Mutating a minibinder against a PqqD family protein

The target is a PqqD family protein from an unclassified Pseudonocardia.

Target sequence: MGGVTVRPVTGVDARVLDNGWMELHHPGGGALLCNLEETAMWLCLAENGWHVGDAAIRLADAWGCQPWNVRDRMNDWLDGLLAAGLVTHTPK

Starting binder: MRRRRRRRRFARARLALPSSISIPVNDILEVLDRSEFREFLRFLFIAFLASFSRKSSGGGFGFSFDADDFRSFFSSLRRRIRRRRRRRRR

A model of the two together, with the target as the first chain:
């Protein structure tokens, strides 16, 4: 049994705009507009298999930040996405 | 600009979504190598910092964001993705 992870709800479509912001489109018809920081977090999460620790290291390296600080920001943001129904827990 | 006070608001309405000039995240991740991905993250960081500087000090020297450079990169990325899509959609 794998640990609980967070990943996009099936059918969520993430699209980066030409100003660097991002839209998260729910399959049910709503959308959330994400700022530049949130775009970077999503990209790093998706690139790193939704493992928050690995994603935080990657983003922190690119931004010159502390990985633990980035991890905290990612977790805070992911909590918001969970509440909005855009990501979900996936037991493995 | 006029949207300054509302930038913390989520997309509440489906009014005027600029989806016609967007790139799916998965396409971006598929086409960028690790070096290009890191550079993309740097673009996002610089633009993020510049958004704060613009409001306070009018776009200070230290974190200048060149929107034309980003748009050029974005267009090139879009072209690469369209070429890959045509090859794989047969």
């Amino acid at each position: 049994m794998g640990g609980v992870t967070v990943r996009p709800v099936t059918g969520v479509d993430a699209r980066v705009l030409d100003n660097g912001w991002m839209e998260l489109h729910h399959p049910g018809g709503g959308a959330l507009l994400c700022n530049l920081e949130e775009t970077a977090m999503w990209l790093c999460l998706a690139e790193n298999g939704w493992h928050v620790g690995d994603a935080a290291i990657r983003l922190a390296d690119a931004w010159g930040c502390q990985p633990w600080n980035v991890r905290d920001r990612m977790n805070d943001w992911l909590d918001g996405l969970l509440a909005a129904g855009l990501v979900t827990h996936t037991p493995k | 600009m006029r949207r300054r006070r509302r930038r913390r608001r989520f997309a509440r309405a489906r009014l005027a979504l600029p989806s016609s000039i967007s790139i799916p995240v998965n396409d971006i991740l598929e086409v960028l190598d690790r070096s290009e991905f890191r550079e993309f993250l740097r673009f996002l960081f610089i633009a993020f910092l510049a958004s704060f500087s613009r409001k306070s000090s009018g776009g200070g020297f230290g974190f200048s964001f060149d929107a034309d450079d980003f748009r050029s990169f974005f267009s090139s990325l879009r072209r690469r993705i369209r070429r890959r899509r045509r090859r794989r959609r047969r």

Structures and outcomes alike are computed, so every change in binding is a prediction rather than a measurement.

1. The starting binder is the first parent. What happens when it receives Leu17Pro and Phe45Leu? Prediction: The mutant scores level with the parent, which stays. In a binder loop, proline trades a faint contact with target Glu23 and His25 for one with target Leu17. In the binder's second helix, Leu45 rests against target Trp63 as phenylalanine did, while binder Arg38 loses some contact.

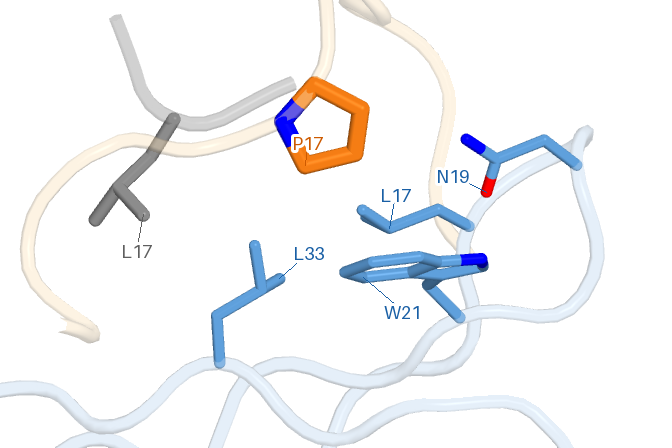
Leu17Pro near target Leu17, Asn19, Trp21 and Leu33, with the old binder overlaid on the new pose, the old side chain gray, the new one orange and target residues blue. Each close-up shows one of several predicted models, with close polar atoms joined by dashes; the discussion ignores those that don't recur across predictions.

2. What if Leu17Pro is paired with Ala47Leu? Prediction: The pair is predicted to improve binding, and this mutant becomes the parent. Pro17 makes no lasting contact here. Position 47, in the second helix, still meets target Leu36, and leucine plausibly covers that hydrophobic neighbor better than alanine. Binder Arg34 also gains a backbone hydrogen bond to target Arg58. Neither mutation is tested alone, so the credit belongs to the pair.

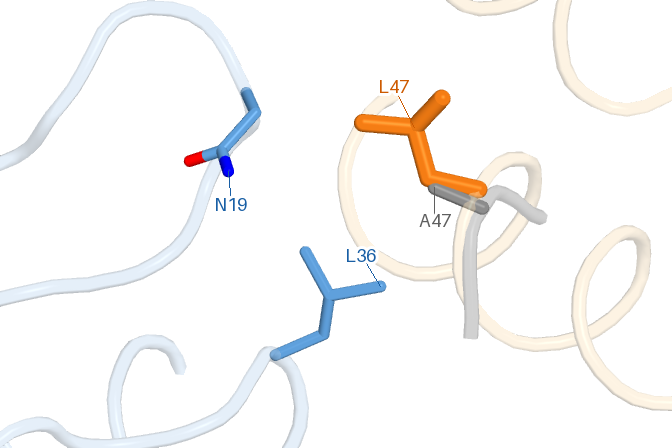
Ala47Leu beside target Asn19 and Leu36.

3. How do Phe37Tyr and Arg38Lys, neighbors in the second helix, affect the binder? Prediction: The mutant scores below the parent. Phe37 lies against target Leu43, Cys44, Glu47 and Arg58. Tyrosine adds hydrogen bonds to Glu47 and the backbone of Leu43 and Cys44, but loses the Arg58 contact, as does binder Arg34. Lys38 preserves the salt bridge to target Asp61. Burying a hydroxyl may cost more than its new bonds repay.

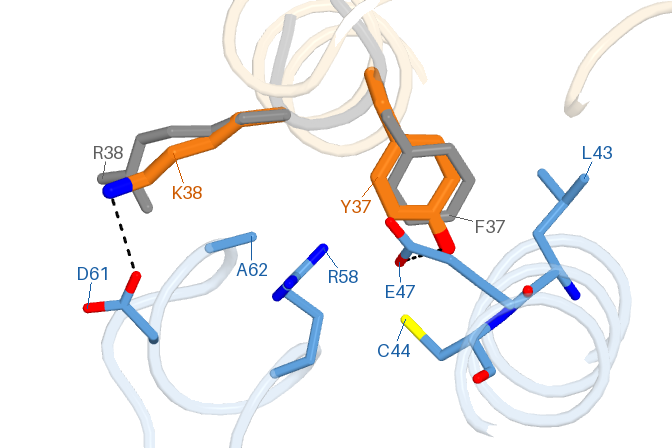
Phe37Tyr and Arg38Lys among target Leu43, Cys44, Glu47, Arg58, Asp61 and Ala62.

4. What follows from Phe10Glu and Val25Leu? Prediction: Binding is predicted to be essentially unchanged, and the parent stays. Glu10 gives up a loop contact with target Gly30. In the first helix, Leu25 keeps valine's backbone hydrogen bond to target Ala14 and its contacts with Ala14, Trp42 and Leu43, and also reaches Val16. This hydrophobic patch seems to accept either side chain.

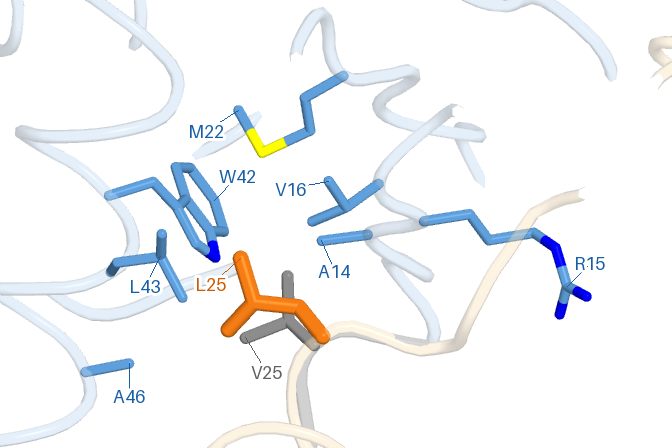
Val25Leu with target Ala14, Val16, Trp42 and Leu43.

5. How does the binder fare with Arg34Tyr and Leu44Val, both in the second helix? Prediction: Together they are predicted to impair binding. Tyr34 removes a positive charge near target Arg58 and still touches that residue, but the backbone hydrogen bond goes, along with binder Phe37's contact there. Val44 meets target Leu36 instead of Gly20 and Ala40. Valine may be too short to reach these small residues, and it suits a helix less well than leucine.

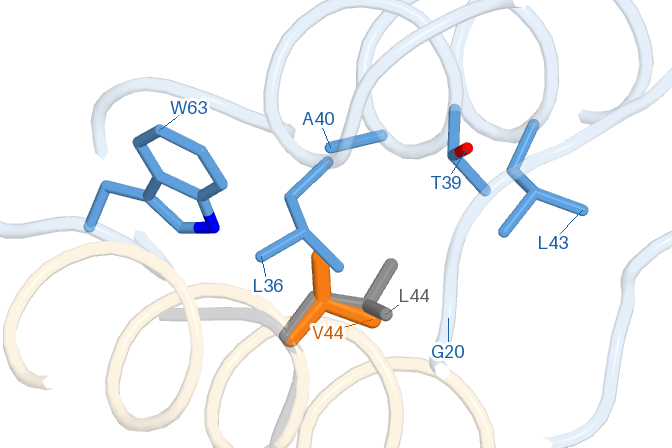
Leu44Val near target Gly20, Leu36, Thr39 and Ala40.

6. What do Ser22Tyr and Ile23Met do in the binder's short strand? Prediction: This mutant falls below the parent. Tyr22 lies against target Arg15 but loses serine's hydrogen bond to it, while Met23 keeps the backbone pairing with target Val16. The lost bond may matter, or methionine may support the strand less well than the beta-branched isoleucine.

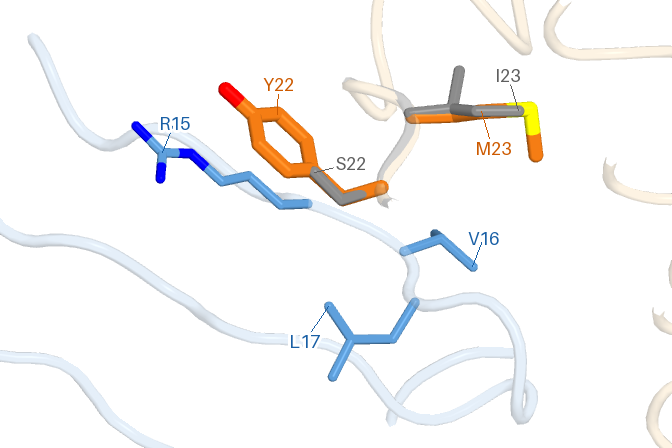
Ser22Tyr and Ile23Met alongside target Arg15, Val16 and Leu17.

7. Just before and within that strand, what is the effect of Ile21Val and Pro24Ile? Prediction: The mutant and parent score about the same, so neither mutation is kept. Val21 retains both the contact and the backbone hydrogen bond with target Asp18. Ile24, like proline, only grazes target Ala14 and Arg15, now with Asp13 too. Backbone pairing needs no particular side chain, which may explain the tolerance.

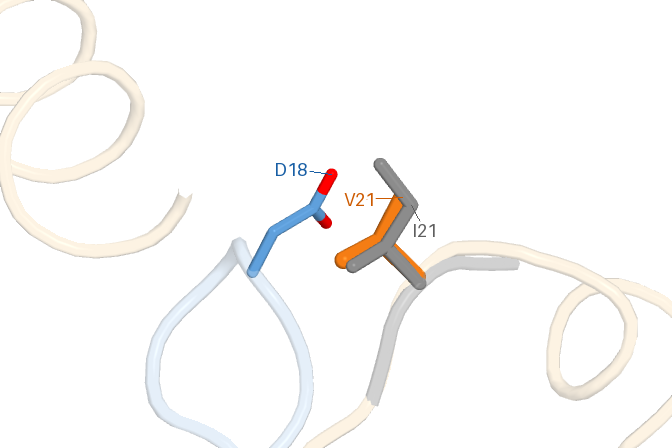
Ile21Val next to target Asp18.

8. What comes of Leu15Phe and Leu41Met? Prediction: There is no clear change, and the parent remains. Loop position 15 holds no persistent contact with either side chain. In the second helix, Met41 keeps target Ala40, Cys44 and the backbone hydrogen bond to Trp63, exchanging Ala62 for Leu43. Although nearby contacts with target Arg58 are lost, a long, flexible hydrophobic residue appears to be an adequate substitute.

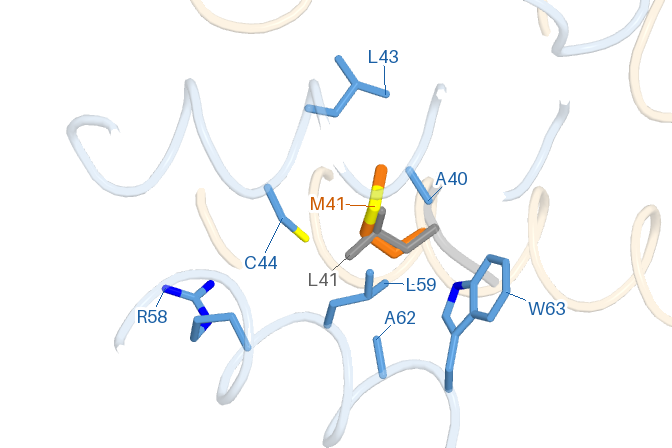
Leu41Met among target Ala40, Leu43, Cys44, Ala62 and Trp63.

9. How does the second helix respond to Leu44Tyr and Phe45Ser? Prediction: The mutant scores on a par with the parent and is set aside. Tyr44 hydrogen-bonds to the backbone of target Gly20 and extends its contacts to Leu36, Thr39 and Leu43. Ser45 still touches target Trp63 and bonds to the backbone of Ala62. The binder settles into a different position, however, and Arg34 and Phe37 both lose hold of target Arg58. Gains and losses may cancel.

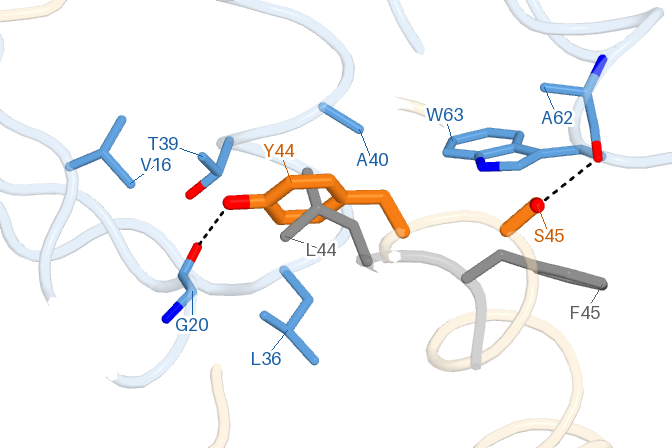
Leu44Tyr and Phe45Ser with target Gly20, Leu36, Thr39, Ala40, Ala62 and Trp63.

10. What happens with Arg14Ala and Ser22Ala? Prediction: Predicted binding hardly moves, and the parent is retained. Loop position 14 has no consistent partner before or after. Ala22 touches target Arg15 without serine's hydrogen bond, while binder Arg42 gains one to the backbone of target Ala62. The serine bond thus looks dispensable, and its loss is an unlikely sole explanation for mutant 6.

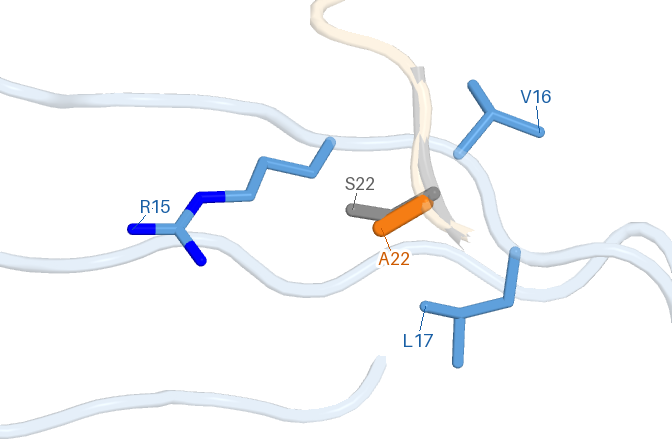
Ser22Ala beside target Arg15, Val16 and Leu17.

11. What is the result of Ile21Ser and Phe74His? Prediction: The mutant scores above the parent and replaces it. Ser21 gives up isoleucine's side-chain contact with target Asp18 but keeps the backbone hydrogen bond. In the third helix, His74 stays against target Leu17 and Asp18, and turns phenylalanine's nonpolar contact with Val16 into a hydrogen bond to its backbone. Polar side chains may better suit the exposed backbone and acidic residue here, though the two contributions cannot be separated.

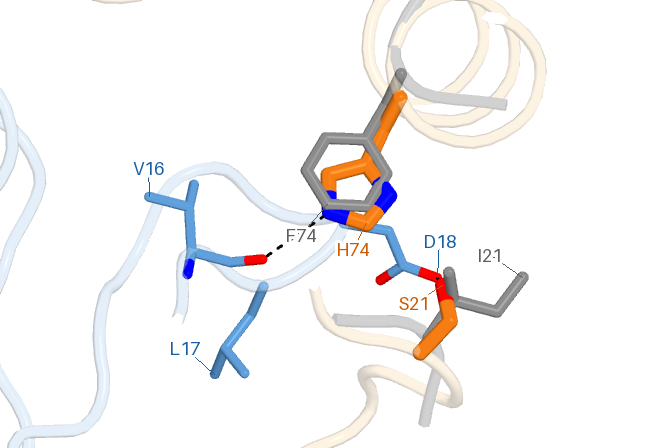
Phe74His and Ile21Ser around target Val16, Leu17 and Asp18.

12. How does this parent take Pro18Glu and Ile23Leu? Prediction: The mutant is about even with it and is not adopted. Glu18, in the loop, just brushes target Leu17, where proline had no regular contact. Leu23 maintains the backbone bond to target Val16. Leucine is not beta-branched either, so branching alone probably does not account for mutant 6.

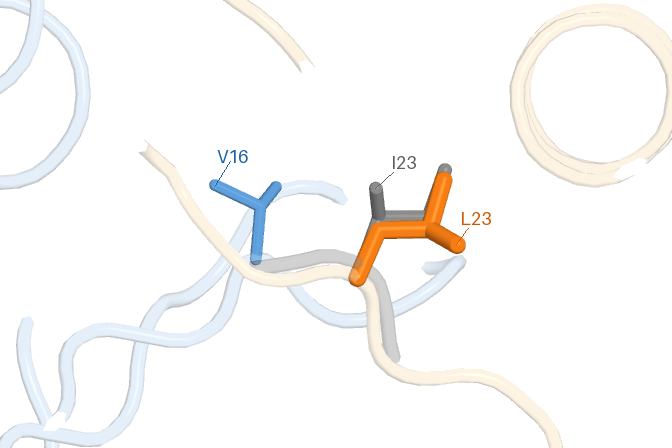
Ile23Leu next to target Val16.

13. What do Leu15Met and Pro24Ser bring? Prediction: They make no appreciable difference, leaving the parent in place. Met15 gains only a glancing contact with target Trp21. Ser24 skims target Asp13, Ala14 and Arg15, much as isoleucine did. Both positions seem too peripheral for their chemistry to count for much.

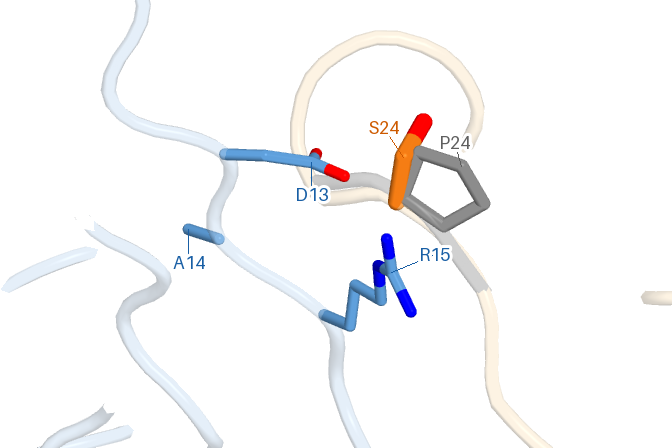
Pro24Ser near target Asp13, Ala14 and Arg15.

14. What about Pro18Glu together with Asp33Ser? Prediction: The mutant ties with the parent, which carries on. Neither loop position engages the target reliably, before or after mutation, so the added and removed negative charges apparently have little to act on.

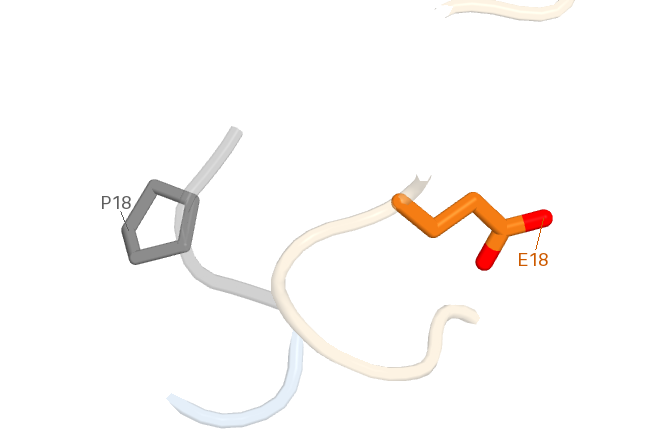
Pro18Glu, with the old binder overlaid on the new pose and no target residue close enough to draw.

15. How do Phe40Tyr and Phe45Leu act in the second helix? Prediction: These mutations are predicted to impair binding. Tyr40 still meets target Leu43 and Leu45 still meets target Trp63, while binder Phe48 gains a contact with target Glu37. The contacts do not explain the decline. Since Phe45Leu appears in the neutral mutant 1, a hydroxyl beside the hydrophobic Leu43 is one suspect, but that mutant had a different parent.

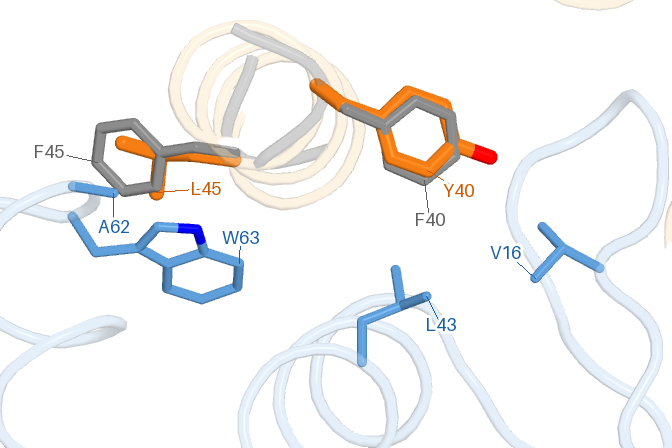
Phe40Tyr and Phe45Leu with target Val16, Leu43, Ala62 and Trp63.

16. What follows when Ser22Ala is combined with Leu41Val? Prediction: The mutant scores lower than the parent. Ala22 touches target Arg15, as serine does in this parent. Val41 keeps target Cys44, Ala62 and the backbone bond to Trp63, but no longer reaches Ala40. Binder Ser21 loses its backbone bond to target Asp18, and Phe37 its contact with target Arg58. Leucine and methionine both reach Ala40, suggesting that length matters at 41, though Ala22 may contribute.

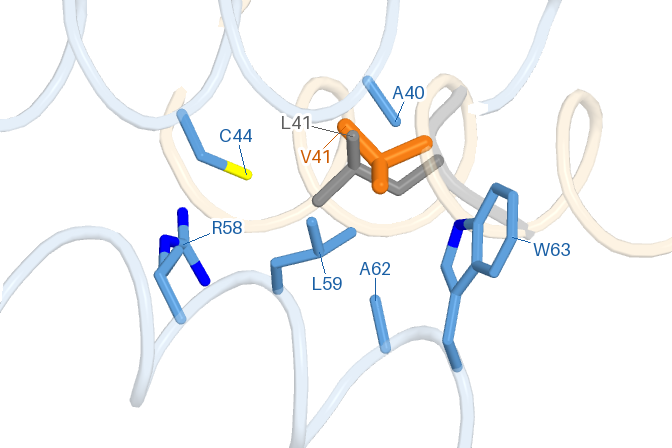
Leu41Val among target Ala40, Cys44, Ala62 and Trp63.

17. What is the effect of Ser22Lys and Phe37Ile? Prediction: Binding is predicted to suffer. Lys22 forms a salt bridge with target Glu23 and touches Leu17, but sits close to the like charge of Arg15, and binder Ser21 again loses its backbone bond. Ile37 retains only target Glu47, letting go of Leu43, Cys44 and Arg58. Isoleucine probably cannot span the surface that the flat ring covers.

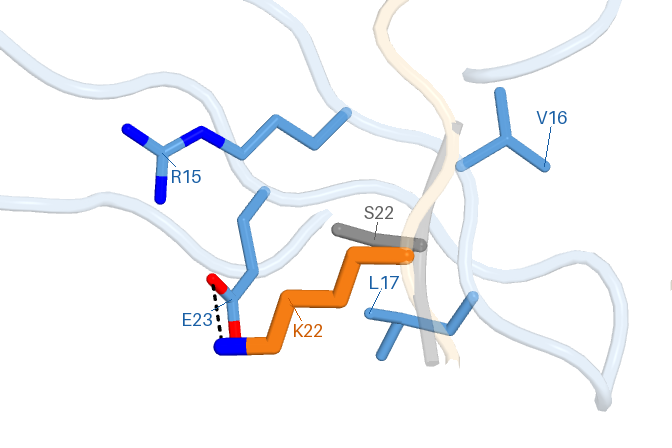
Ser22Lys with target Arg15, Val16, Leu17 and Glu23.

18. How does the binder respond to Ile23Leu and Ala67Leu? Prediction: It scores much like the parent, which is kept. Leu23 again preserves the backbone pairing with target Val16. In the third helix, Leu67 reaches target Asn19, which alanine does not, and binder Ser20 gains a hydrogen bond to target Asp18. A hydrophobic side chain may gain little from touching a polar loop residue.

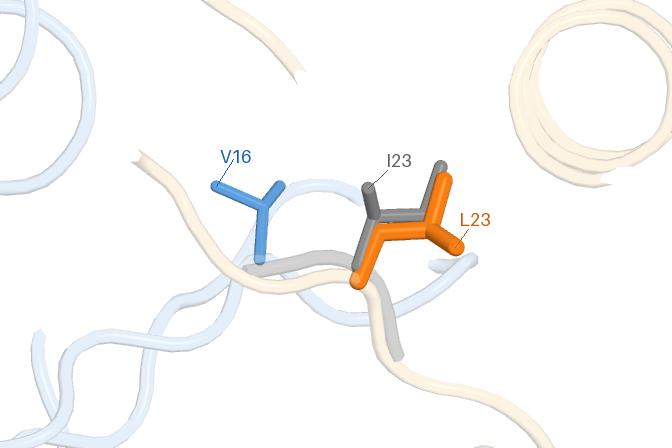
Ile23Leu beside target Val16.

19. What happens with Ser22Ala and Phe37Arg? Prediction: The mutant scores below the parent. Ala22 still touches target Arg15, while binder Ser21 loses its backbone bond to target Asp18. Arg37 forms a salt bridge with target Glu47 but abandons Leu43, Cys44 and Arg58. As with tyrosine, a new polar interaction seems a poor exchange for phenylalanine's fit, although every replacement at 37 comes with a second mutation.

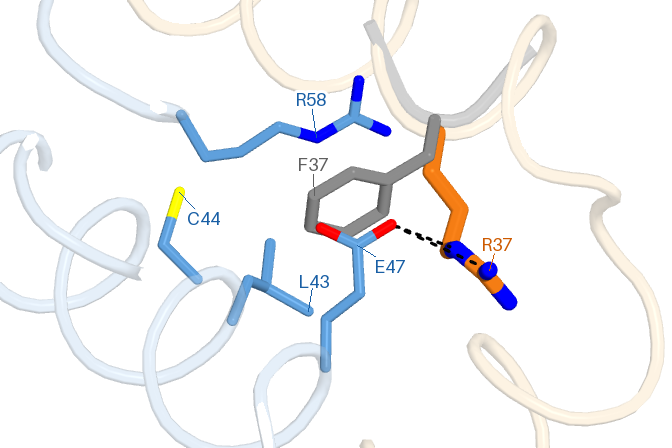
Phe37Arg among target Leu43, Cys44, Glu47 and Arg58.

The best design overall is mutant 11, carrying Leu17Pro, Ile21Ser, Ala47Leu and Phe74His. It scores far above the starting binder, and its interface is predicted with confidence.

Final binder: MRRRRRRRRFARARLAPPSSSSIPVNDILEVLDRSEFREFLRFLFILFLASFSRKSSGGGFGFSFDADDFRSFHSSLRRRIRRRRRRRRR

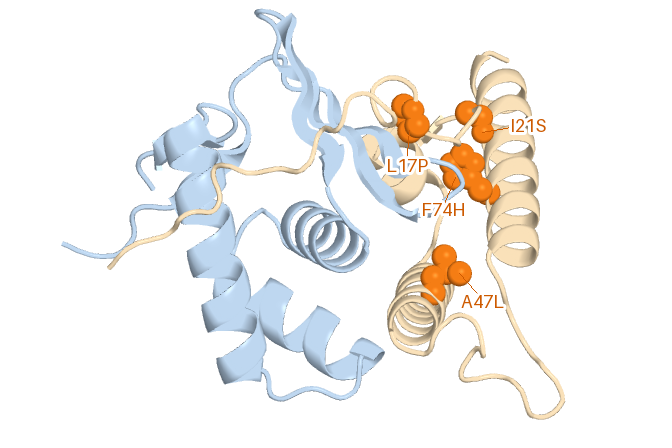
The final complex, with the target pale blue, the binder pale orange and side chains that differ from the start as orange spheres.

What does this target want from a binder? Against its helices, the predictions favor hydrophobic side chains with enough reach. The binder's second helix supplies most of them: Phe37 across target Leu43, Cys44, Glu47 and Arg58; Phe40 on Leu43; leucine or methionine at 41 reaching Ala40; a long residue at 44 reaching Gly20 and Ala40; Phe45 on Trp63; and Leu47 and Phe48 on Leu36. From the first helix, valine or leucine at 25 covers target Trp42 and Leu43. Binder Arg38 adds a salt bridge to target Asp61.

Along the target's strand and adjoining loop, the predictions favor backbone pairing and polar partners. Binder positions 21, 23 and 25 bond to target Asp18, Val16 and Ala14, respectively. Ser21 and His74 are favored together, and binder Arg71 forms a salt bridge with Asp18.

The predictions argue against replacing binder Phe37, adding a hydroxyl at 40, shortening 41 or 44 to valine, and placing tyrosine or lysine at 22, with the caution that each is tested only in a pair. Mutations at peripheral binder positions such as 14, 15, 18, 24 and 33 offer little, and extra hydrogen bonds or salt bridges bring no predicted gain when they displace existing contacts with the target's helices.